# Side-chain changes in a nanobody against an archaeal IclR-type helix-turn-helix protein

The site on this target, an HTH iclR-type domain-containing protein from a Thermoprotei archaeon, places exposed aromatic and aliphatic side chains beside a cluster of lysines and arginines. A binder must therefore cover a greasy surface while accommodating the charges at its edge.

Target sequence: MRHEVTYFEKIFGNRVSVKVLQLLVEKKGRFFSVREIARRLKVSESSVARVLNTLTMQGIVECVAVSSAKARKVYRLRDGPLAKKLRELHEALQTHFERLESSGDL

Starting nanobody (VHH) sequence: EVQLVESGGGLVQPGGSLRLSCAASGGISSTDQMGWFRQAPGKEREFVAAILPEEDIRAYADSVKGRFTISADNSKNTAYLQMNSLKPEDTAVYYCAKKDEDGNDDWGQGTLVTVSS

Folding the sequences together gives this model.
Amino acid sequence: MRHEVTYFEKIFGNRVSVKVLQLLVEKKGRFFSVREIARRLKVSESSVARVLNTLTMQGIVECVAVSSAKARKVYRLRDGPLAKKLRELHEALQTHFERLESSGDL
Amino acid sequence: EVQLVESGGGLVQPGGSLRLSCAASGGISSTDQMGWFRQAPGKEREFVAAILPEEDIRAYADSVKGRFTISADNSKNTAYLQMNSLKPEDTAVYYCAKKDEDGNDDWGQGTLVTVSS
Repeated sequence: MRHEVTYFEKIFGNRVSVKVLQLLVEKKGRFFSVREIARRLKVSESSVARVLNTLTMQGIVECVAVSSAKARKVYRLRDGPLAKKLRELHEALQTHFERLESSGDL
Repeated sequence: EVQLVESGGGLVQPGGSLRLSCAASGGISSTDQMGWFRQAPGKEREFVAAILPEEDIRAYADSVKGRFTISADNSKNTAYLQMNSLKPEDTAVYYCAKKDEDGNDDWGQGTLVTVSS
């Protein structure tokens, strides 16, 4: 996947929360550590952890503990109807912006 | 094309042990995440364990932590789940899953584990 400005960011802004959500949506329920997300997005681990904690409390993200690292956790987009809608939104935004680029409106 | 075949299920008494195997005929790449999920009768499928090879991370559901151990031998294209101190509530069909870098999954057909006195 490219590290270009994402379609979620074009609509919702250049916030860490938007970047994290888009990554998790694109990766369809793969597990990630805070460290791996931070490295991929080039943002701080503390910012990623804060976003993931919020998304977990909201039931959007699933969190599980790492066996040997008592404080470390891994995260993924929770499977279900919301995840399906988020992937559909991502695809729709992609189609929309590709059409604008092809027509020269951007 | 990837085919995952689970084995090692069976009937065991509470407190017993079983080792599940998952053979991946298409191989396991260095970025693939291997996982085990289970589905008890009348319940939704739930996460059990996963191995994230890029960071050498092993993750477990709270209900199995300390009792189950996931491992993989990529030279044999096989993942394992060692299940110790089994309880009746561990009774389920256990599924192996492989997720590639893009999040696409392959699933096995499942192997039944029954824990009953």

Residues are numbered sequentially along each chain, not by an antibody scheme. Every structure and every statement about binding here comes from prediction, not measurement.

Step 1. Q33R and R58A alter binder Gln33 in CDR1, which lies against target Arg30 and Phe31 and hydrogen-bonds to the latter's backbone, and Arg58 in CDR2, which pairs backbones with target Ser67. Carrying both, the modelled complex appears far less stable than the starting one. No reliable pose emerges, and neither change can be blamed alone.

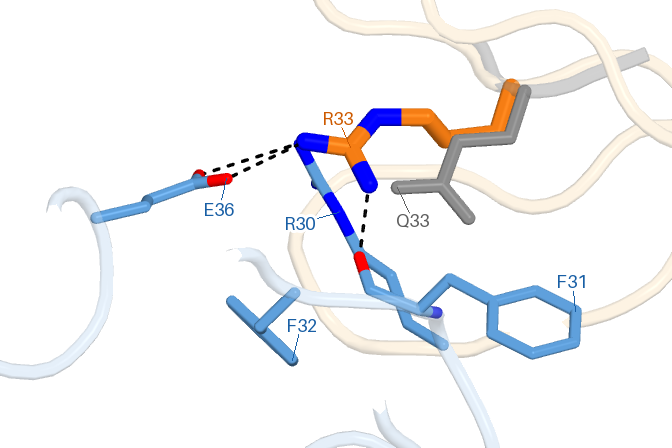
Q33R near target Arg30, Phe31 and Glu36, with the old side chain gray, the new one orange and target residues blue. Throughout, dashed lines are the polar contacts of just the one model drawn; the description keeps to bonds found in a majority of the models.

Step 2. A59E and G103W enlarge binder Ala59 in CDR2, which grazes target Val64, Ala65 and Val74, and Gly103 in CDR3, which grazes target Lys27, Lys28 and Arg30. With these in place, predicted binding falls sharply. The binder has no dependable placement, so contacts cannot explain the loss.

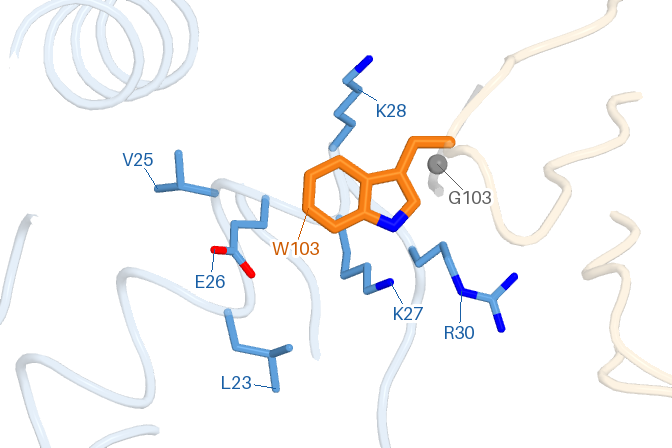
G103W, laid onto the earlier pose, near target Lys27, Lys28 and Arg30.

Step 3. T31Y replaces CDR1 Thr31, whose backbone hydrogen-bonds to target Arg30, and A59E again replaces the lightly engaged alanine. The pair leaves the predicted association about unchanged. The binder adopts a different pose, with Tyr31 against target Lys70 and Glu59 bonding to the target's Gly29 backbone and Arg76. These contacts may compensate for leaving the original arrangement.

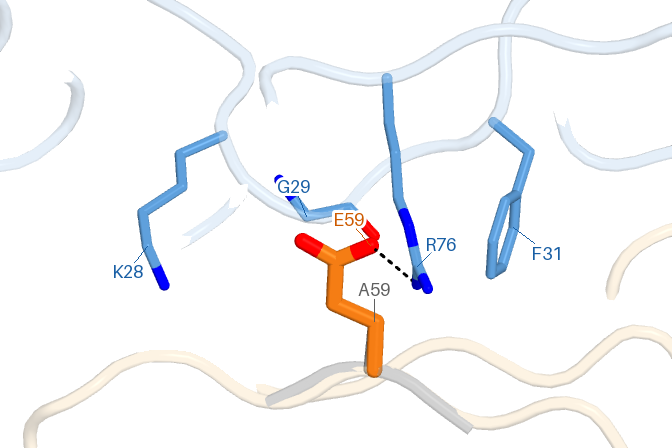
A59E near target Gly29 and Arg76, with the old binder laid onto the new pose.

Step 4. T31D changes the same threonine, while E54S removes a CDR2 glutamate that forms a salt bridge with target Arg30 but sits near target Glu36. The modelled complex appears about as stable as the starting one. Asp31 keeps the backbone bond, and Ser54 makes no lasting contact. Losing an attraction and a repulsion together may cancel out.

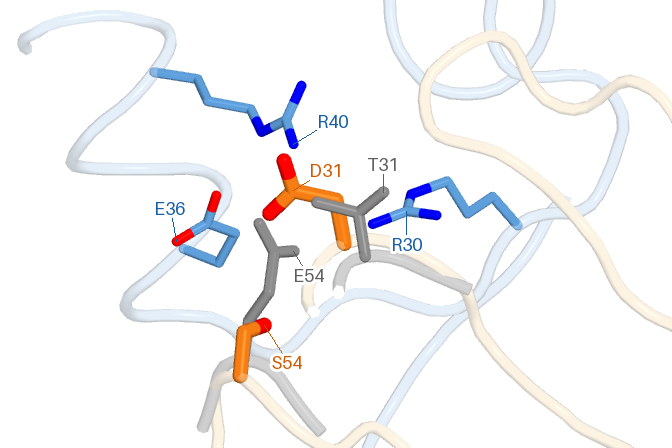
E54S and T31D with target Arg30, Glu36 and Arg40.

Step 5. A59W and K99W replace binder Ala59 and CDR3 Lys99, which rests on target Gly29 and Arg30. With both tryptophans in place, predicted binding stays level. Trp59 covers target Phe31, Val64, Val66 and Val74, and Trp99 bonds to the target's Lys28 backbone. However, binder Ala50 and Leu52 leave Phe31, so new packing seems merely to replace old.

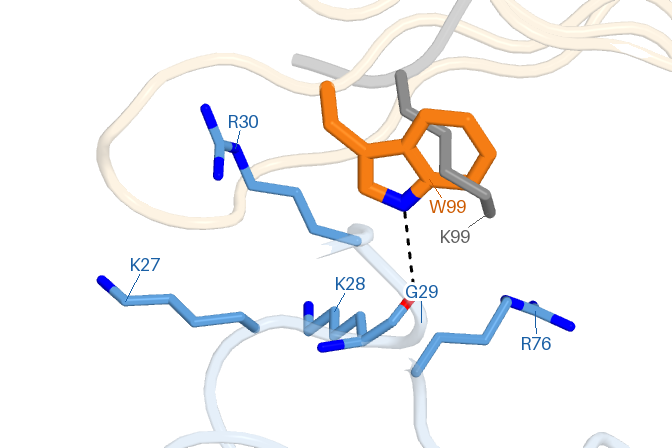
K99W beside target Lys28, Gly29, Arg30 and Arg76.

Step 6. E54D shortens binder Glu54, and E101L removes a CDR3 carboxylate that bridges target Lys27, Arg30 and Arg40. Relative to the start, they weaken the predicted association. Leu101 keeps only the backbone bond to Lys27, while Asp54 loses its salt bridge yet remains near target Glu36. Lost charge pairing is the likely cause, though the changes are not separated.

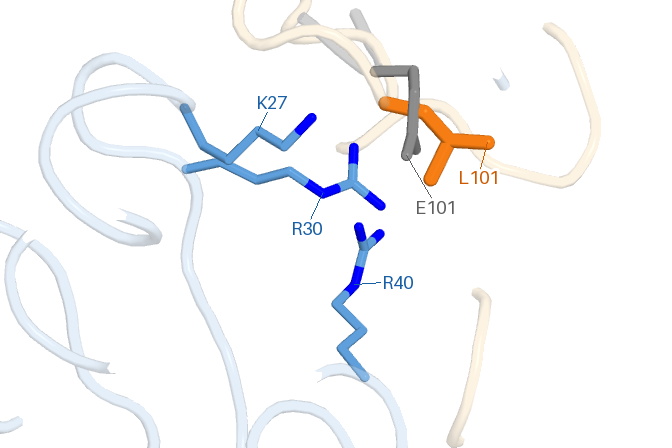
E101L with target Lys27, Arg30 and Arg40.

Step 7. Q33V and K99Q alter binder Gln33 and Lys99, which both contact the target loop around Arg30. Carrying them, the modelled complex appears much less stable. No trustworthy pose results. Valine cannot make glutamine's side-chain hydrogen bond, which is one possible contribution.

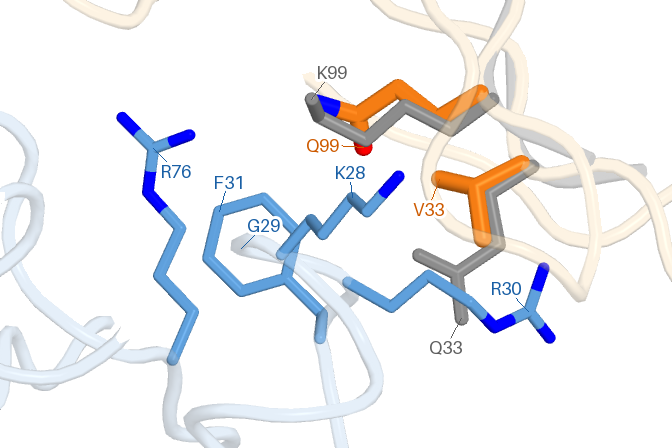
K99Q and Q33V, laid onto the earlier pose, near target Gly29, Arg30 and Phe31.

Step 8. L52A trims a CDR2 leucine that sits against target Phe31 and Val74. With alanine there, predicted binding falls. Ala52 has no persistent contact, and binder Glu54 and Glu55 lose their bonds to target Arg30 and Ser33, respectively. Leucine probably both covers the hydrophobic patch and positions its own loop.

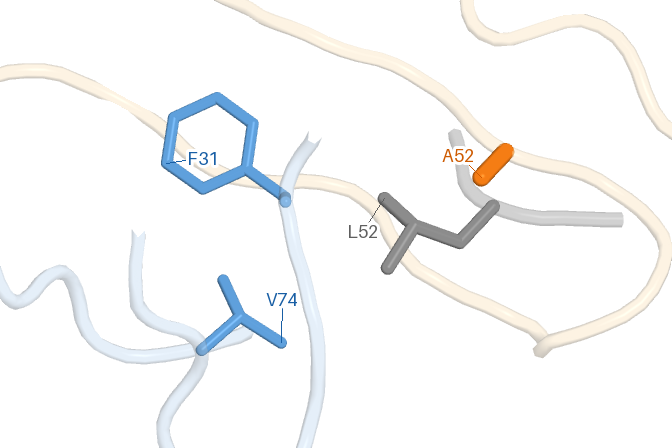
L52A beside target Phe31 and Val74.

Step 9. A59F replaces binder Ala59 at the edge of that patch, and D100F replaces CDR3 Asp100, whose backbone bonds to target Arg30. Together they greatly weaken the predicted association, leaving the pose uncertain. The tolerance of Trp59 in step 5 casts some suspicion on Phe100, without isolating it.

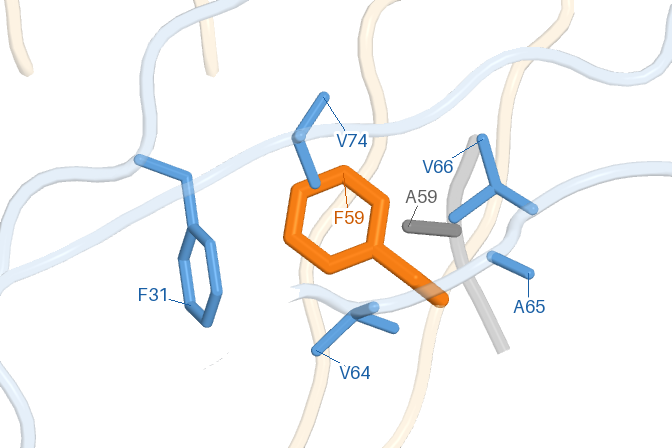
A59F with target Phe31, Val64, Val66 and Val74.

Step 10. L52R and R58F change the binder leucine on target Phe31 and Val74 and the arginine paired with target Ser67. The modelled complex appears far less stable and has no convincing pose. Placing a charge on the hydrophobic patch is plausibly costly, although Phe58 may contribute.

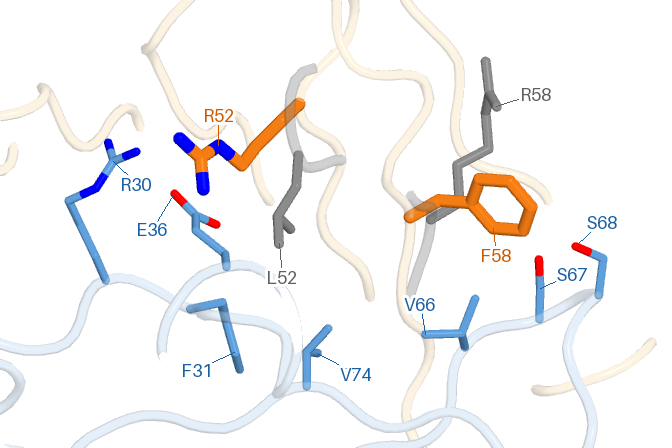
L52R and R58F, laid onto the earlier pose, near target Phe31, Ser67 and Val74.

Step 11. Q33R and E54K put positive charges at two binder positions that contact target Arg30. With both in place, predicted binding drops steeply, and no pose is dependable. Every variant lacking Gln33 fares badly, suggesting that it matters, but each carries a second change.

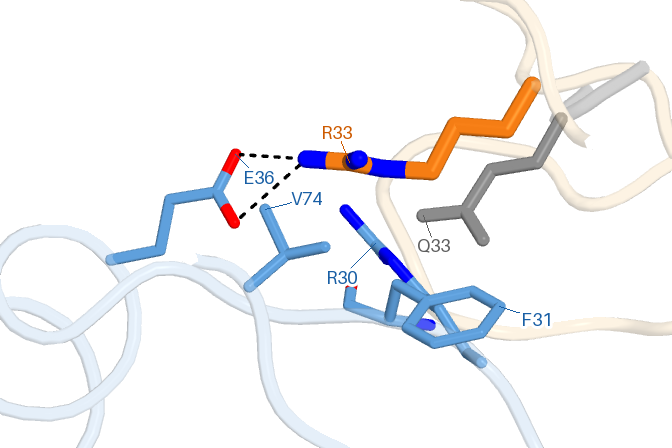
Q33R with target Arg30, Phe31, Glu36 and Val74.

Step 12. T31G strips the side chain from binder Thr31, a backbone partner of target Arg30, and L52Y enlarges the leucine on target Phe31. Relative to the start, they markedly weaken the predicted association. Without a reliable pose, crowding by tyrosine and loosening by glycine remain conjectures.

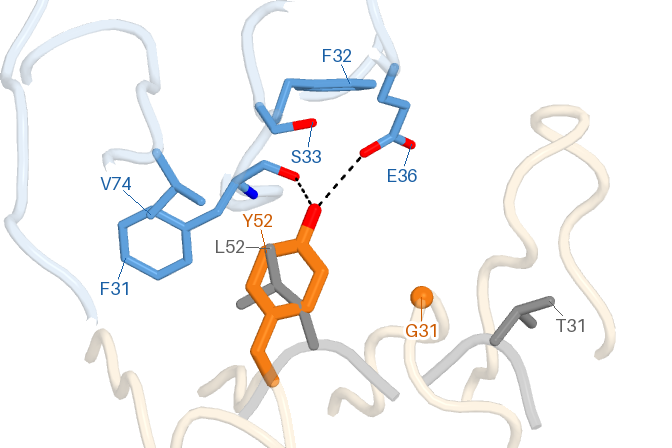
L52Y and T31G, laid onto the earlier pose, near target Phe31, Ser33 and Val74.

Step 13. A50I enlarges a CDR2 alanine touching target Phe31, and D100R reverses the charge of binder Asp100, which bonds through its backbone to target Arg30. Carrying both, the modelled complex appears far more stable, and this becomes the best design so far. Both contacts persist and binder Lys99 now reaches Phe31, although binder Glu54 and Asp102 lose salt bridges. Isoleucine may fill the space beside the ring better, but this step cannot divide the credit.

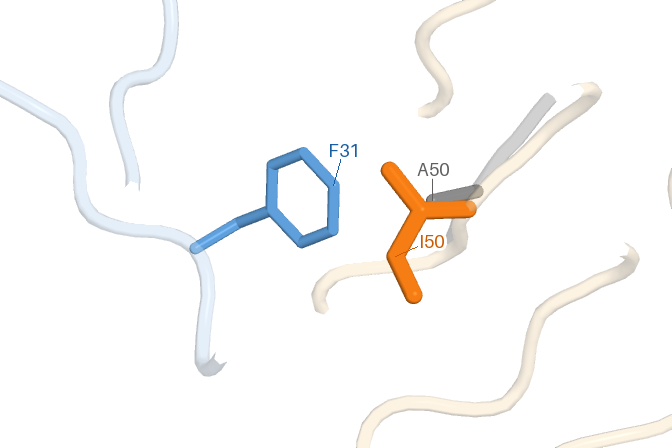
A50I beside target Phe31.

Step 14. K99M replaces binder Lys99, which now lies against target Arg30 and Phe31 with its charge near target Arg76. With methionine in place, predicted binding rises, and the change is carried forward. Met99 rests on target Gly29 and Arg30, binder Phe37 regains contact with Arg76, and binder Asp105 bonds to the Gly29 backbone. A flexible, uncharged chain probably preserves packing while relieving repulsion.

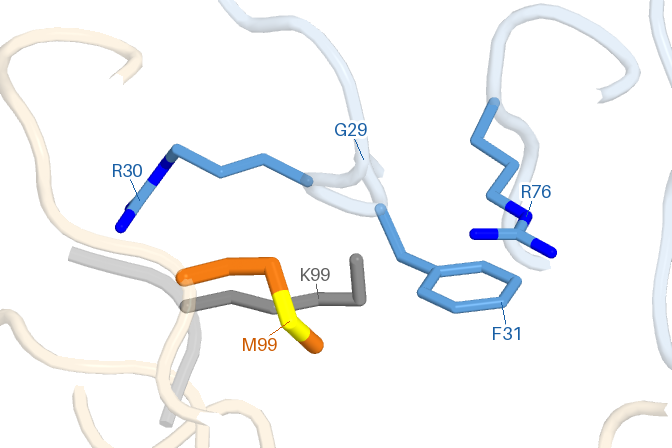
K99M with target Gly29, Arg30, Phe31 and Arg76.

Step 15. E101Y and D102R replace binder Glu101, the partner of target Lys27, Arg30 and Arg40, and Asp102, now without a lasting contact. Relative to the best design so far, they greatly weaken the predicted association. Tyr101 leans on Arg40, but the salt bridges vanish and binder Leu52 leaves the hydrophobic patch. Making this loop more positive probably suits the basic cluster poorly.

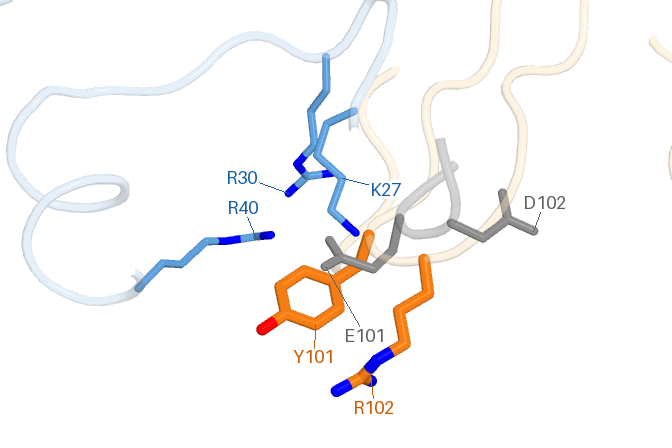
E101Y and D102R with target Lys27, Arg30 and Arg40.

Step 16. E54I replaces binder Glu54, whose only remaining interaction is its proximity to the like charge of target Glu36. The modelled complex appears about as stable as with the best design so far. Ile54 finds no steady partner, suggesting that the repulsion was minor, and the change is not kept.

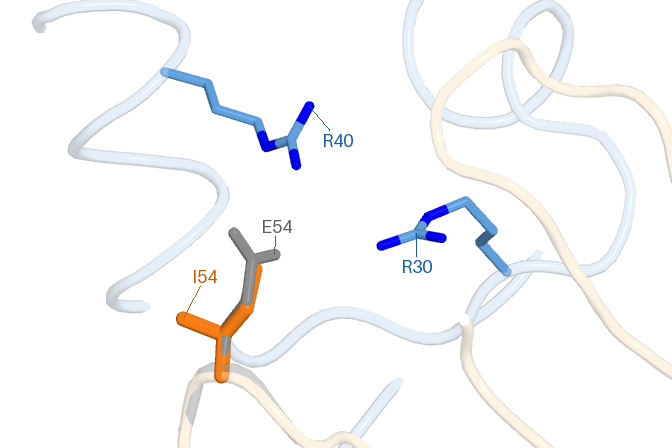
E54I with target Arg30 and Arg40.

Step 17. D102N neutralizes binder Asp102, which has no regular target partner. With asparagine in place, predicted binding stays level, and aspartate is retained. Asn102 only brushes target Glu26, so a negative charge here seems dispensable.

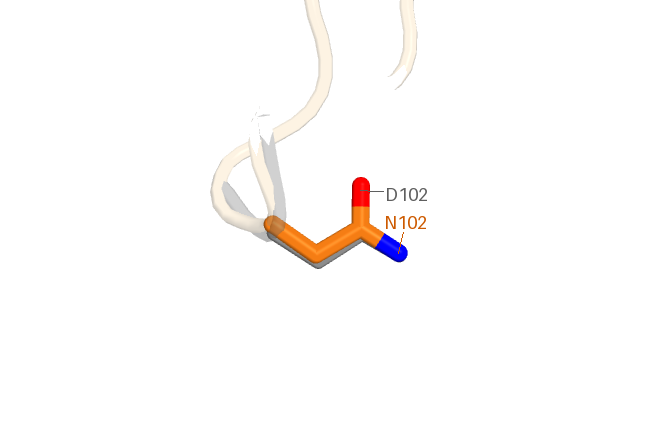
D102N, with no target residue close enough to be drawn.

Step 18. R100D restores the original aspartate in place of binder Arg100, which only grazes target Arg30. The reversal weakens the predicted association. Asp100 makes a backbone bond to Arg30, but binder Glu101 loses its salt bridge to target Lys27 and binder Asp105 its bond to target Gly29. Arginine thus seems to help indirectly, perhaps by shaping CDR3.

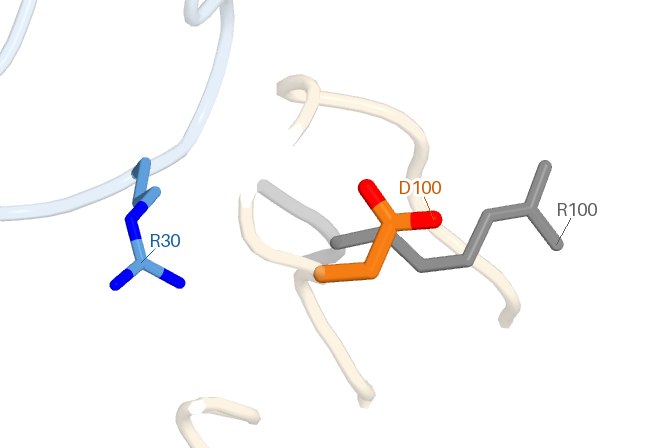
R100D beside target Arg30.

Step 19. E101Y alone replaces the binder glutamate that bridges target Lys27, Arg30 and Arg40. Carrying it, the modelled complex appears less stable. Tyr101 lies against Arg40, apparently a poor substitute for the salt bridges. The loss is smaller than in step 15, suggesting that Arg102 adds harm there.

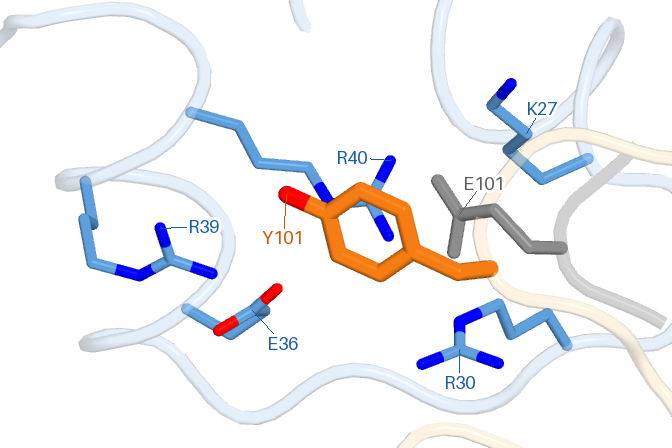
E101Y with target Lys27, Arg30 and Arg40.

The best design overall comes from step 14, carries A50I, K99M and D100R, and is predicted to bind far better than the start.

Final sequence: EVQLVESGGGLVQPGGSLRLSCAASGGISSTDQMGWFRQAPGKEREFVAIILPEEDIRAYADSVKGRFTISADNSKNTAYLQMNSLKPEDTAVYYCAKMREDGNDDWGQGTLVTVSS

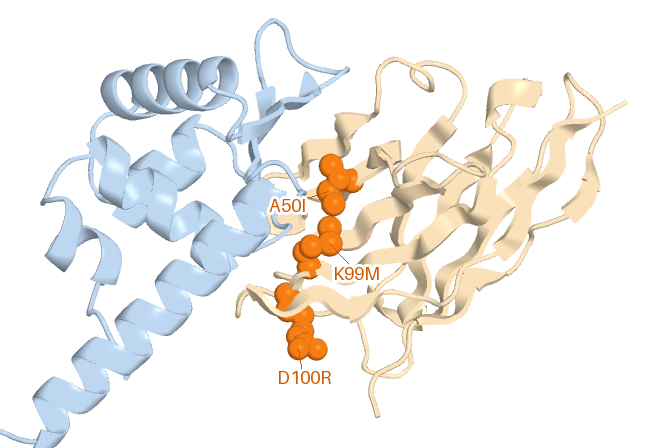
The final complex, with the target pale blue, the binder pale orange and side chains that differ from the start as orange spheres.

The predictions favor hydrophobic cover over target Phe31 and the nearby valines, supplied by binder Phe47, Ile50, Leu52 and Ile57. Along the target's basic loop, they favor binder Gln33 for its hydrogen bond to the backbone, an uncharged methionine at 99, arginine over aspartate at 100, and glutamate at 101 to pair with target Lys27, Arg30 and Arg40. Single changes support the choices at binder positions 52, 99, 100 and 101. The evidence for 33 and 50 comes only from pairs, and that for 47 and 57 only from contacts.

Binder positions 54 and 102 tolerate the neutral replacements tried. The predictions disfavor shrinking Leu52 or removing the charge of Glu101 and, less certainly, replacing Gln33, putting arginine or tyrosine at 52, or adding a positive charge at 102.